# Side-chain replacements in a minibinder against an SMI1/KNR4 family protein

The binder covers a mixed surface of helices, strands and loops on a bacterial SMI1/KNR4 family protein, where acidic side chains and lysines lie among aromatic and aliphatic ones.

Target sequence: MAKLEEQISRTLSRGMSLPDAFSRLFVWIEENHLYVDTKNGRIGFLYPEHEIKSGWTKYGRPGGTNIEFAAEGNANLKYWFGHERTEVMERLCVFAKTGAEGSMAAFWLDPNGQQKIVHLGSGSGSTTVCVLALDAVDFLRLLAIGYDEICWGDQFSAPPNAGSEPLFSVAPNEKFQEWLRATFNVTVPSIGLDIVPHPDDMHNASSKDAFNRWVAANVA

Starting binder, 93 residues: GAAEVLAQVMGFMDGERGVELNGVFDALLEEFLTPEEAEELRALVEKLSPKNQSAVIRRIILQVRTLIYAESENIAEEVREILRAMIKVLRNA

In silico complex, binder last:
């Protein structure tokens, strides 16, 4: 069992489980040394952080999607929701930072007891609040597409780097893509909308996204 | 001081209210660069579109956060190196 799996599993709310695809991902992360150990636990990545830093030139950077996996749990959700109501917090388990501005991904136990993967935009940067995936393998497929950060839902209508200057281009994470395809026998789609149908803004009162509507009913 | 600025980086990443992208950027520049270097980096960033300004600042914040997580002994010098590397990248863009 990967250390990331042990740490994140301890933060799961009642009725939640770690999907098998995440267990396999965390083994792959740790086998490839894609992590940093801190006093607060292990943080996992999809690519070596040093190589992202040293590889950034006027032609962009390597490494595909930048995401941080950690057992942060729900400590910061009180700031996000504006309250600490247990019945709301128990439906979520934060497992990743999706953007440098503090956007998060979480497991969400919906009102019907079905576990999904959702996005909580920071508010100060990303306002994207939506279901990212019903299925953990589809979440990994979203990561494999290669957007710089997955917190920007409005980018999902186009491939990565569409309209980007070369300086801000992100080269695909080929090693992660190859592992994903081989492990799960799946393809990587061209655009995020093939996985995330409603990457809606937190203020969109007309959103049809189930998590967006649930959040609107549960914010202070 | 340096500790207060690094706390702002963590607060921004954690979604702390009142901690904003441009404020963290300004605090990093003022604390870790000379006034001349800070003015140069600001000028280089200002030439970018608003979307790309945000992207540069977010990449800086991510790199600094990595140093905080690693508990680097020379964190102030390493933050300076990140900021100076950004100046070099932007000059060549």
């Amino acid at each position: 069992m990967a250390k990331l799996e042990e740490q994140i599993s301890r933060t799961l709310s009642r009725g939640m489980s770690l999907p098998d695809a995440f267990s396999r991902l965390f083994v792959w992360i740790e086998e490839n040394h894609l992590y940093v150990d801190t006093k607060n636990g292990r943080i996992g990545f999809l690519y070596p952080e040093h190589e992202i830093k040293s590889g950034w030139t006027k032609y962009g950077r390597p490494g595909g999607t930048n995401i941080e996996f950690a057992a942060e749990g729900n400590a910061n959700l009180k700031y996000w929701f504006g309250h600490e109501r247990t019945e709301v917090m128990e439906r979520l388990c934060v497992f990743a930072k999706t953007g440098a501005e503090g956007s998060m991904a979480a497991f969400w136990l919906d009102p019907n007891g079905q576990q999904k993967i959702v996005h909580l935009g920071s508010g100060s940067g990303s306002t994207t609040v939506c279901v990212l995936a019903l299925d953990a393998v589809d979440f990994l497929r979203l990561l494999a597409i290669g957007y710089d950060e997955i917190c920007w839902g409005d980018q999902f209508s186009a491939p990565p780097n569409a309209g980007s200057e070369p300086l801000f281009s992100v080269a695909p994470n080929e090693k992660f893509q190859e592992w994903l395809r081989a492990t799960f026998n799946v393809t990587v789609p061209s655009i995020g909308l093939d996985i995330v149908p409603h990457p809606d803004d937190m203020h969109n009162a007309s959103s049809k996204d189930a998590f967006n509507r649930w959040v609107a009913a549960n914010v202070a | 001081g340096a500790a207060e600025v690094l706390a702002q980086v963590m607060g921004f990443m954690d979604g702390e209210r009142g901690v904003e992208l441009n404020g963290v950027f300004d605090a990093l520049l003022e604390e870790f660069l000379t006034p001349e270097e800070a003015e140069e980096l600001r000028a280089l960033v200002e030439k970018l579109s608003p979307k790309n300004q945000s992207a540069v600042i977010r990449r800086i914040i991510l790199q600094v956060r990595t140093l905080i997580y690693a508990e680097s002994e020379n964190i102030a010098e390493e933050v300076r190196e990140i900021l100076r590397a950004m100046i070099k990248v932007l000059r060549n863009a």

All structures and binding effects described here are predicted by computation, not measured in a laboratory. Each mutant is compared with its parent, the best design so far.

## Aspartate 14 to serine

Replacing aspartate 14 with serine in binder helix 1 weakens predicted binding. Asp14 lies near the target's like-charged Glu72 but forms a salt bridge with Lys97. Losing that bridge may be the cost, though the mutant cannot be placed reliably.

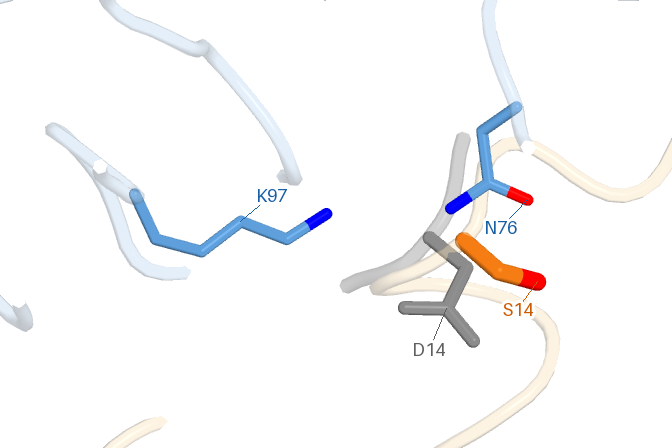
Aspartate 14 (gray) to serine (orange), with target Asn76 and Lys97 in blue. In every panel, a dashed line is a polar contact in that particular model; a bond that most other predictions lack is treated as absent in the text.

## Threonine 66 to phenylalanine

Predicted affinity rises sharply when threonine 66, in helix 4, becomes phenylalanine. Threonine only grazes target Glu49, whereas the ring nestles against Val36, Phe45, Glu49, Ile52 and Lys53, probably filling a largely nonpolar hollow. Binder Tyr69 also gains contacts with target Phe45 and Glu68. This mutant becomes the parent.

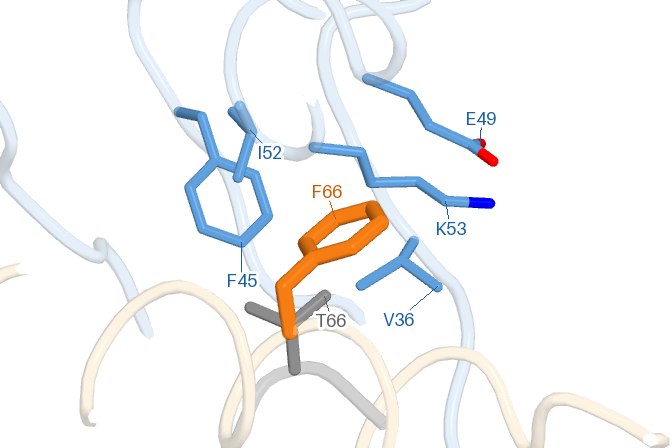
Threonine 66 to phenylalanine, with target Val36, Phe45, Glu49, Ile52 and Lys53.

## Arginine 58 to glutamine

With arginine 58 changed to glutamine, the design greatly underperforms in silico. This helix 4 arginine rests against target Ala100 and Trp152 and pairs with Glu149. Neutral glutamine trades those contacts for packing against Glu101.

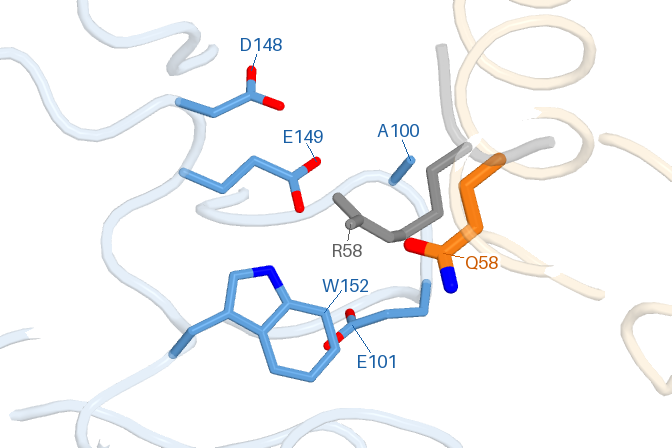
Arginine 58 to glutamine, with target Ala100, Glu101, Glu149 and Trp152.

## Arginine 58 to phenylalanine

Phenylalanine in place of arginine 58 makes predicted binding much weaker. The ring still reaches target Trp152 but, like glutamine, gives up Ala100 and the Glu149 salt bridge and lies against Glu101.

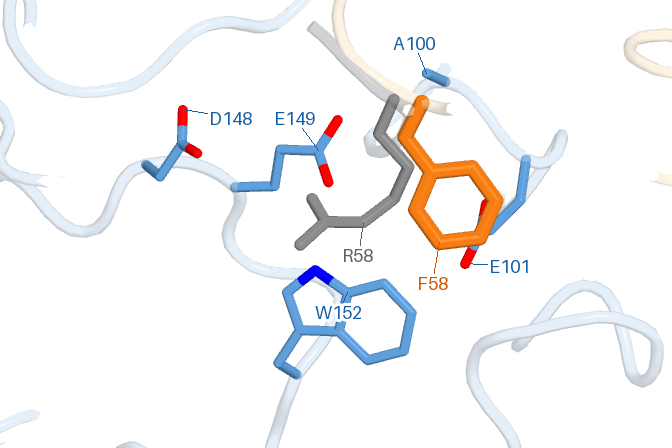
Arginine 58 to phenylalanine, with target Glu101, Glu149 and Trp152.

## Glutamine 63 to tyrosine

When glutamine 63 in helix 4 becomes tyrosine, predicted affinity falls steeply. A hydrogen bond to the target's Lys53 backbone gives way to packing against Ile52, Lys53 and Trp56. Binder Phe66 loses contact with target Val36 and Lys53, suggesting that the new ring crowds it.

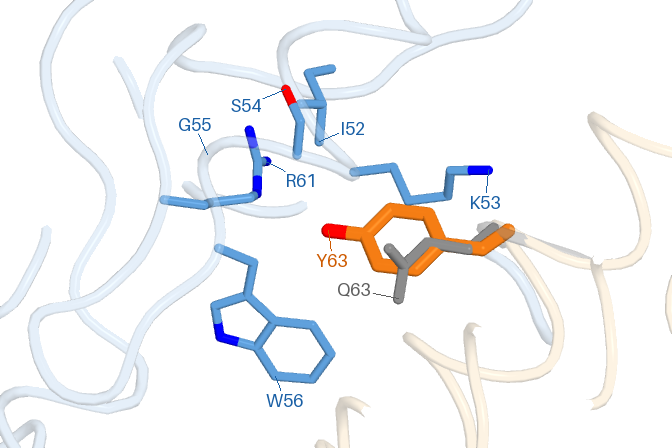
Glutamine 63 to tyrosine, with target Ile52, Lys53 and Trp56.

## Arginine 58 to alanine

Changing arginine 58 to alanine leaves predicted binding about the same, and the parent stays. Alanine only brushes target Ala100 and Glu149, so the salt bridge appears dispensable, perhaps offset by a new backbone hydrogen bond between binder Val19 and target Glu101. Glutamine and phenylalanine may instead suffer from a poor fit beside Glu101.

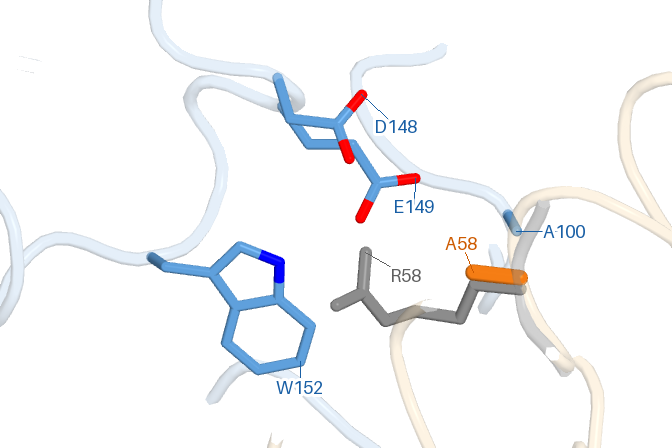
Arginine 58 to alanine, with target Ala100, Glu149 and Trp152.

## Phenylalanine 66 to asparagine

Replacing phenylalanine 66 with asparagine gives far weaker predicted binding. The small polar side chain hardly reaches target Lys53 and Ser54, and the binder sits differently, consistent with the ring acting as an anchor.

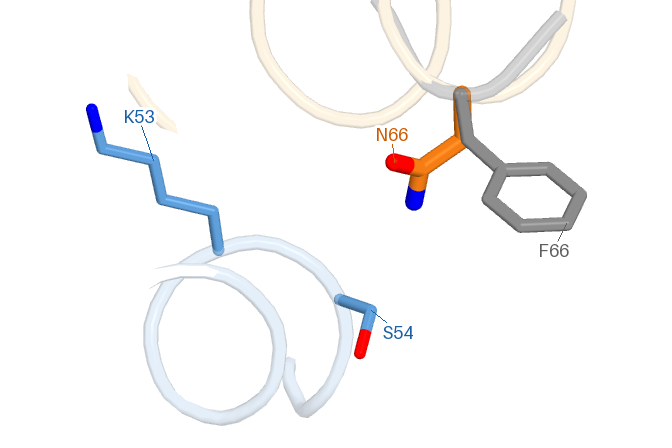
Phenylalanine 66 to asparagine, with the old binder overlaid on the new pose beside target Lys53 and Ser54.

## Methionine 13 to arginine

The methionine 13 to arginine mutant outperforms in silico and becomes the parent. This helix 1 position loses its backbone hydrogen bond to target Lys97, and arginine merely skims Tyr79. The benefit may lie elsewhere: binder Phe12 moves from target Glu101 to Asn76 and Met104, and binder Arg17 meets target Trp80.

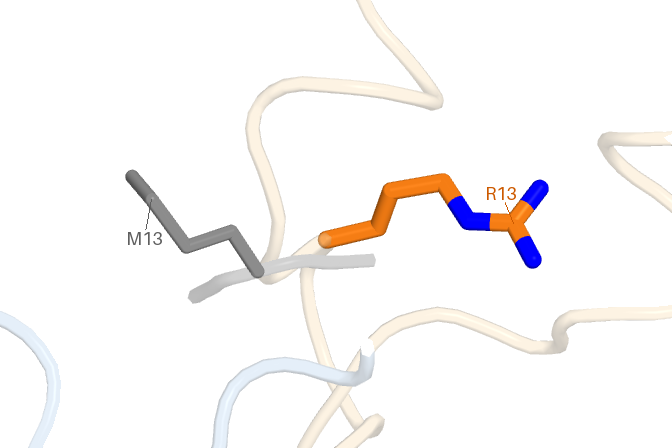
Methionine 13 to arginine, with the old binder overlaid on the new pose and no target residue near enough to draw.

## Arginine 17 to proline

Predicted affinity holds steady when arginine 17, in a binder loop, becomes proline. Proline still rests on target Trp80 but cannot donate arginine's hydrogen bond to its backbone, which apparently matters little. Arg17 stays.

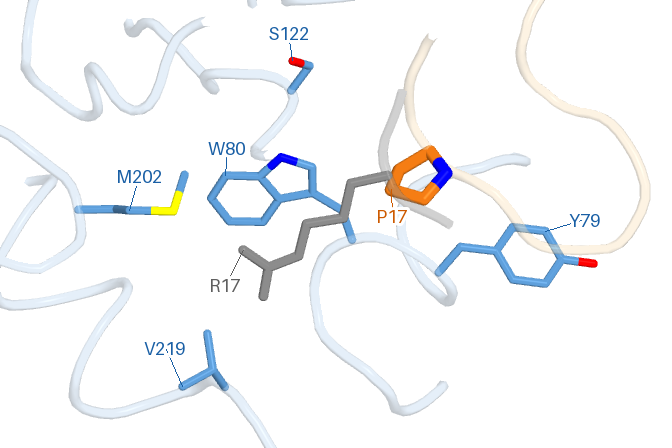
Arginine 17 to proline, with target Tyr79 and Trp80.

## Phenylalanine 12 to leucine

Changing phenylalanine 12 to leucine strengthens predicted binding, and the replacement is carried forward. The smaller side chain leaves target Asn76 and Met104 for Glu101. Binder Arg13 now forms salt bridges with target Glu68 and Glu72 and a backbone hydrogen bond to Lys97. This reseating of helix 1 plausibly outweighs contacts lost by binder Arg17 and Val19.

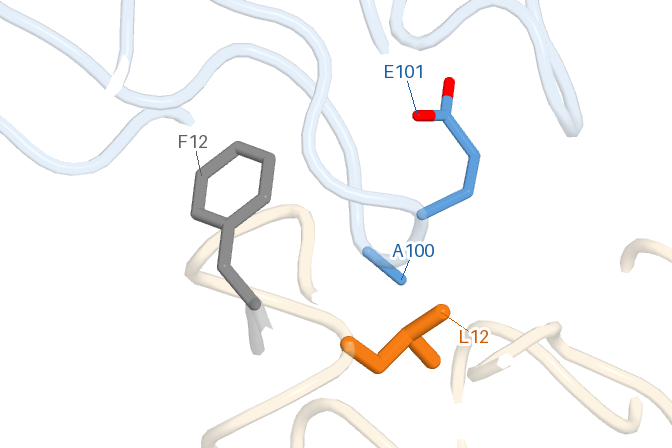
Phenylalanine 12 to leucine, with the old binder overlaid on the new pose beside target Ala100 and Glu101.

## Valine 56 to isoleucine

The valine 56 to isoleucine mutant matches the parent in silico and is not kept. Both side chains reach target Phe168 from helix 4, and isoleucine's extra carbon adds Trp56 without evident benefit.

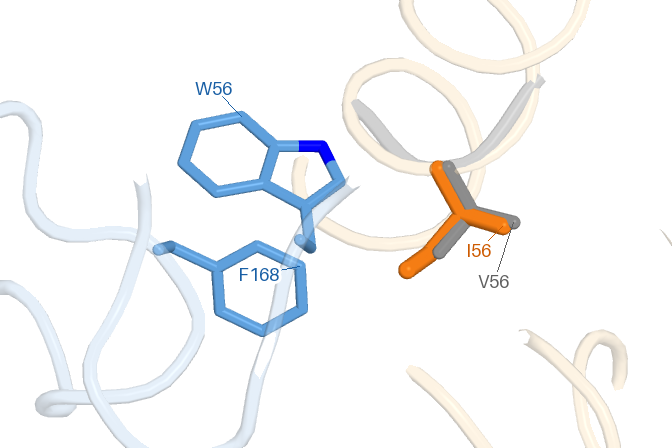
Valine 56 to isoleucine, with target Trp56 and Phe168.

## Alanine 70 to methionine

Swapping alanine 70 for methionine in helix 4 scarcely changes predicted affinity. Alanine just reaches target Val36, while methionine lies against Val36 and Glu49. Added contact alone is evidently not enough, and Ala70 remains.

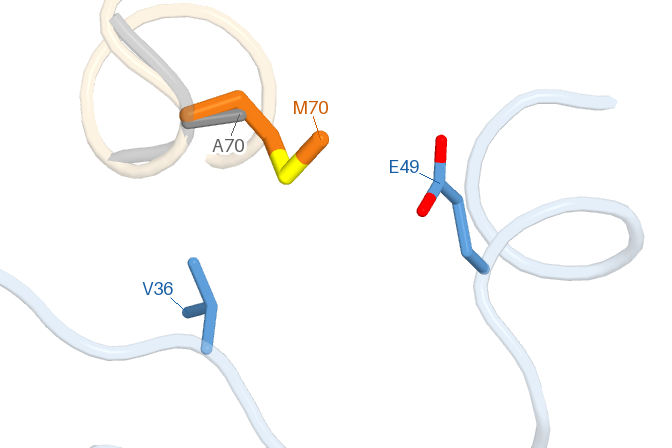
Alanine 70 to methionine, with target Val36 and Glu49.

## Asparagine 52 to leucine

Predicted binding is essentially unchanged when asparagine 52, in helix 4, becomes leucine. Leucine keeps the contact with target Phe168 and adds Glu165, but binder Ala55 and Arg59 lose hydrogen bonds, possibly cancelling any gain. The parent stands.

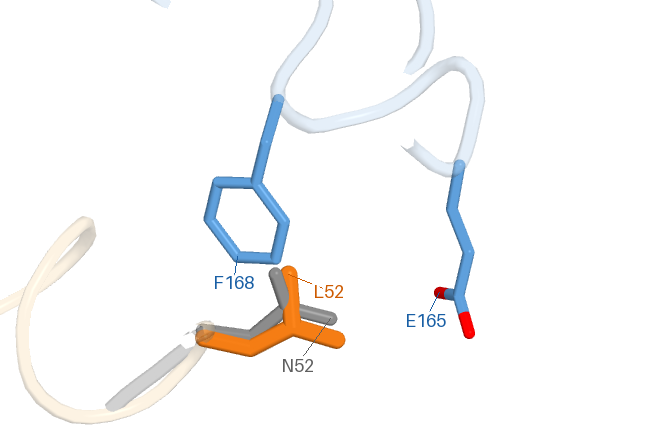
Asparagine 52 to leucine, with target Glu165 and Phe168.

## Asparagine 52 to tyrosine

Tyrosine in place of asparagine 52 performs like the parent in silico. It touches target Glu165 and Phe168 and hydrogen-bonds to the Glu165 backbone, while binder Ala55 loses its bond to target Trp56. The position seems tolerant, and Asn52 stays.

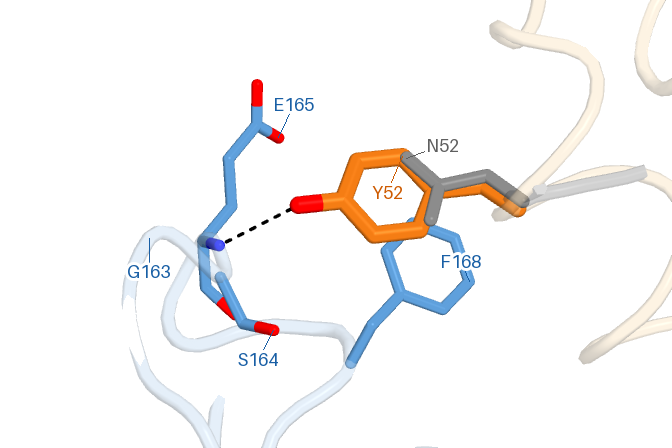
Asparagine 52 to tyrosine, with target Glu165 and Phe168.

## Leucine 21 to asparagine

When leucine 21 in helix 2 becomes asparagine, predicted affinity falls. Both only graze target Glu101, and asparagine also Ala100, so direct contacts explain little. A polar residue may disturb the binder's own packing, since binder Arg58 loses contact with target Trp152.

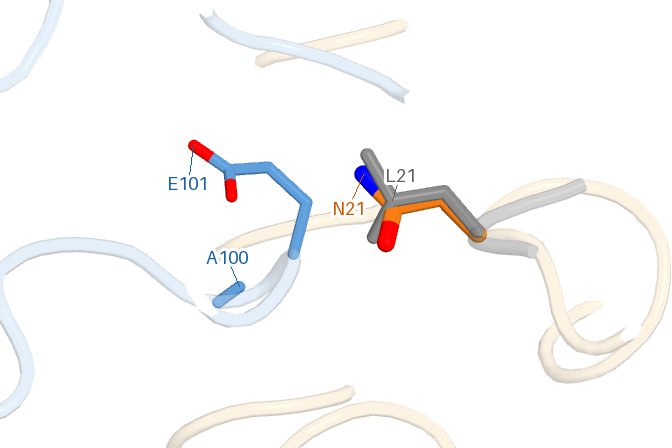
Leucine 21 to asparagine, with target Ala100 and Glu101.

## Aspartate 14 to serine in the current parent

Replacing aspartate 14 with serine now leaves predicted affinity level, and aspartate is retained. Here Asp14 makes a backbone hydrogen bond to target Asn76, while serine only brushes Asn76, Tyr79 and Lys97. This parent has no salt bridge from Asp14 to lose, which may explain the different outcome.

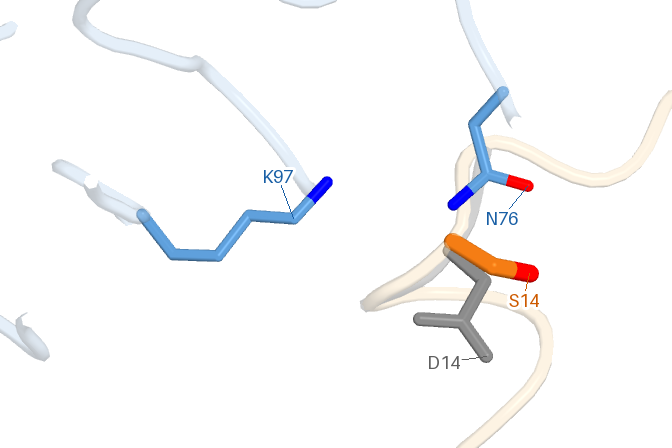
Aspartate 14 to serine, with target Asn76 and Lys97.

## Alanine 55 to isoleucine

Changing alanine 55 to isoleucine in helix 4 makes little difference to predicted binding. Isoleucine keeps target Phe168 but loses packing and a backbone hydrogen bond with Trp56. Binder Arg59 switches partners, gaining a salt bridge to target Asp148 that may compensate. Ala55 remains.

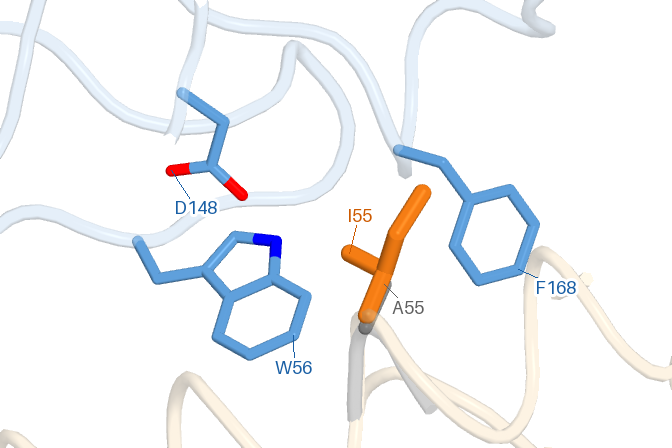
Alanine 55 to isoleucine, with target Trp56, Asp148 and Phe168.

## Arginine 65 to glutamate

The arginine 65 to glutamate mutant underperforms in silico by a wide margin. From helix 4, arginine pairs with target Glu68 and hydrogen-bonds to the Ala100 backbone. Glutamate loses both interactions and puts a negative charge beside Glu68, where repulsion is likely.

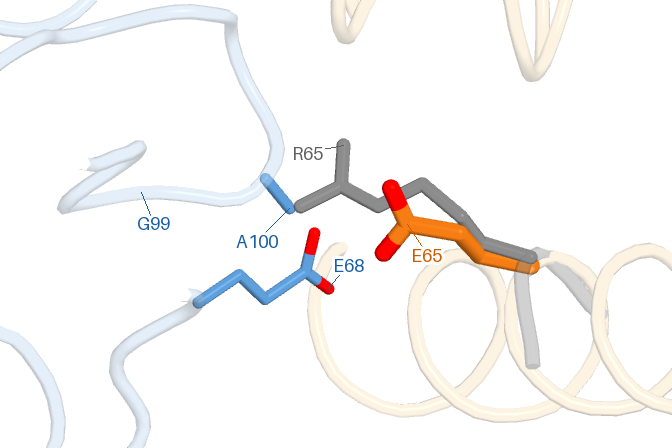
Arginine 65 to glutamate, with target Glu68, Gly99 and Ala100.

## What this target wants from a binder

The best design combines threonine 66 to phenylalanine, methionine 13 to arginine and phenylalanine 12 to leucine. Its predicted binding is far stronger than the starting binder's, and its interface is modelled with confidence.

Final binder: GAAEVLAQVMGLRDGERGVELNGVFDALLEEFLTPEEAEELRALVEKLSPKNQSAVIRRIILQVRFLIYAESENIAEEVREILRAMIKVLRNA

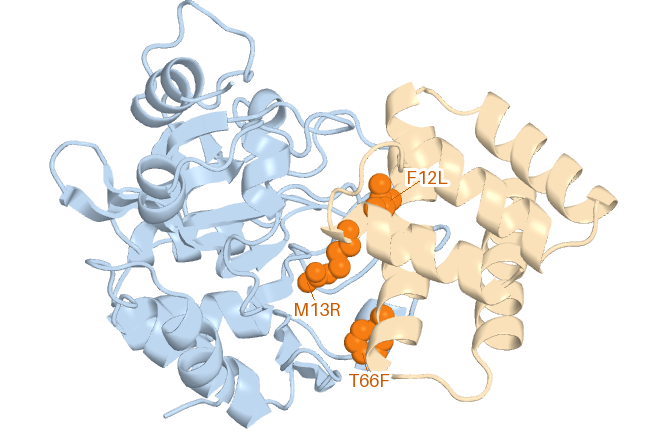
The final complex, with the target pale blue, the binder pale orange and side chains that differ from the start as orange spheres.

The predictions favor an interface carried by helix 4: an aromatic ring at binder position 66 against target Val36, Phe45 and Ile52, arginine at 65 facing target Glu68, and glutamine at 63 bonding to the target's Lys53 backbone. In helix 1, they favor leucine at 12 alongside arginine at 13, which then reaches target Glu68 and Glu72.

They disfavor a small polar residue at binder position 66, negative charge at 65, tyrosine at 63 and asparagine at 21. Position 58 accepts arginine or alanine but not glutamine or phenylalanine. The larger side chains tried at 52, 55, 56 and 70 are tolerated but bring no clear predicted gain.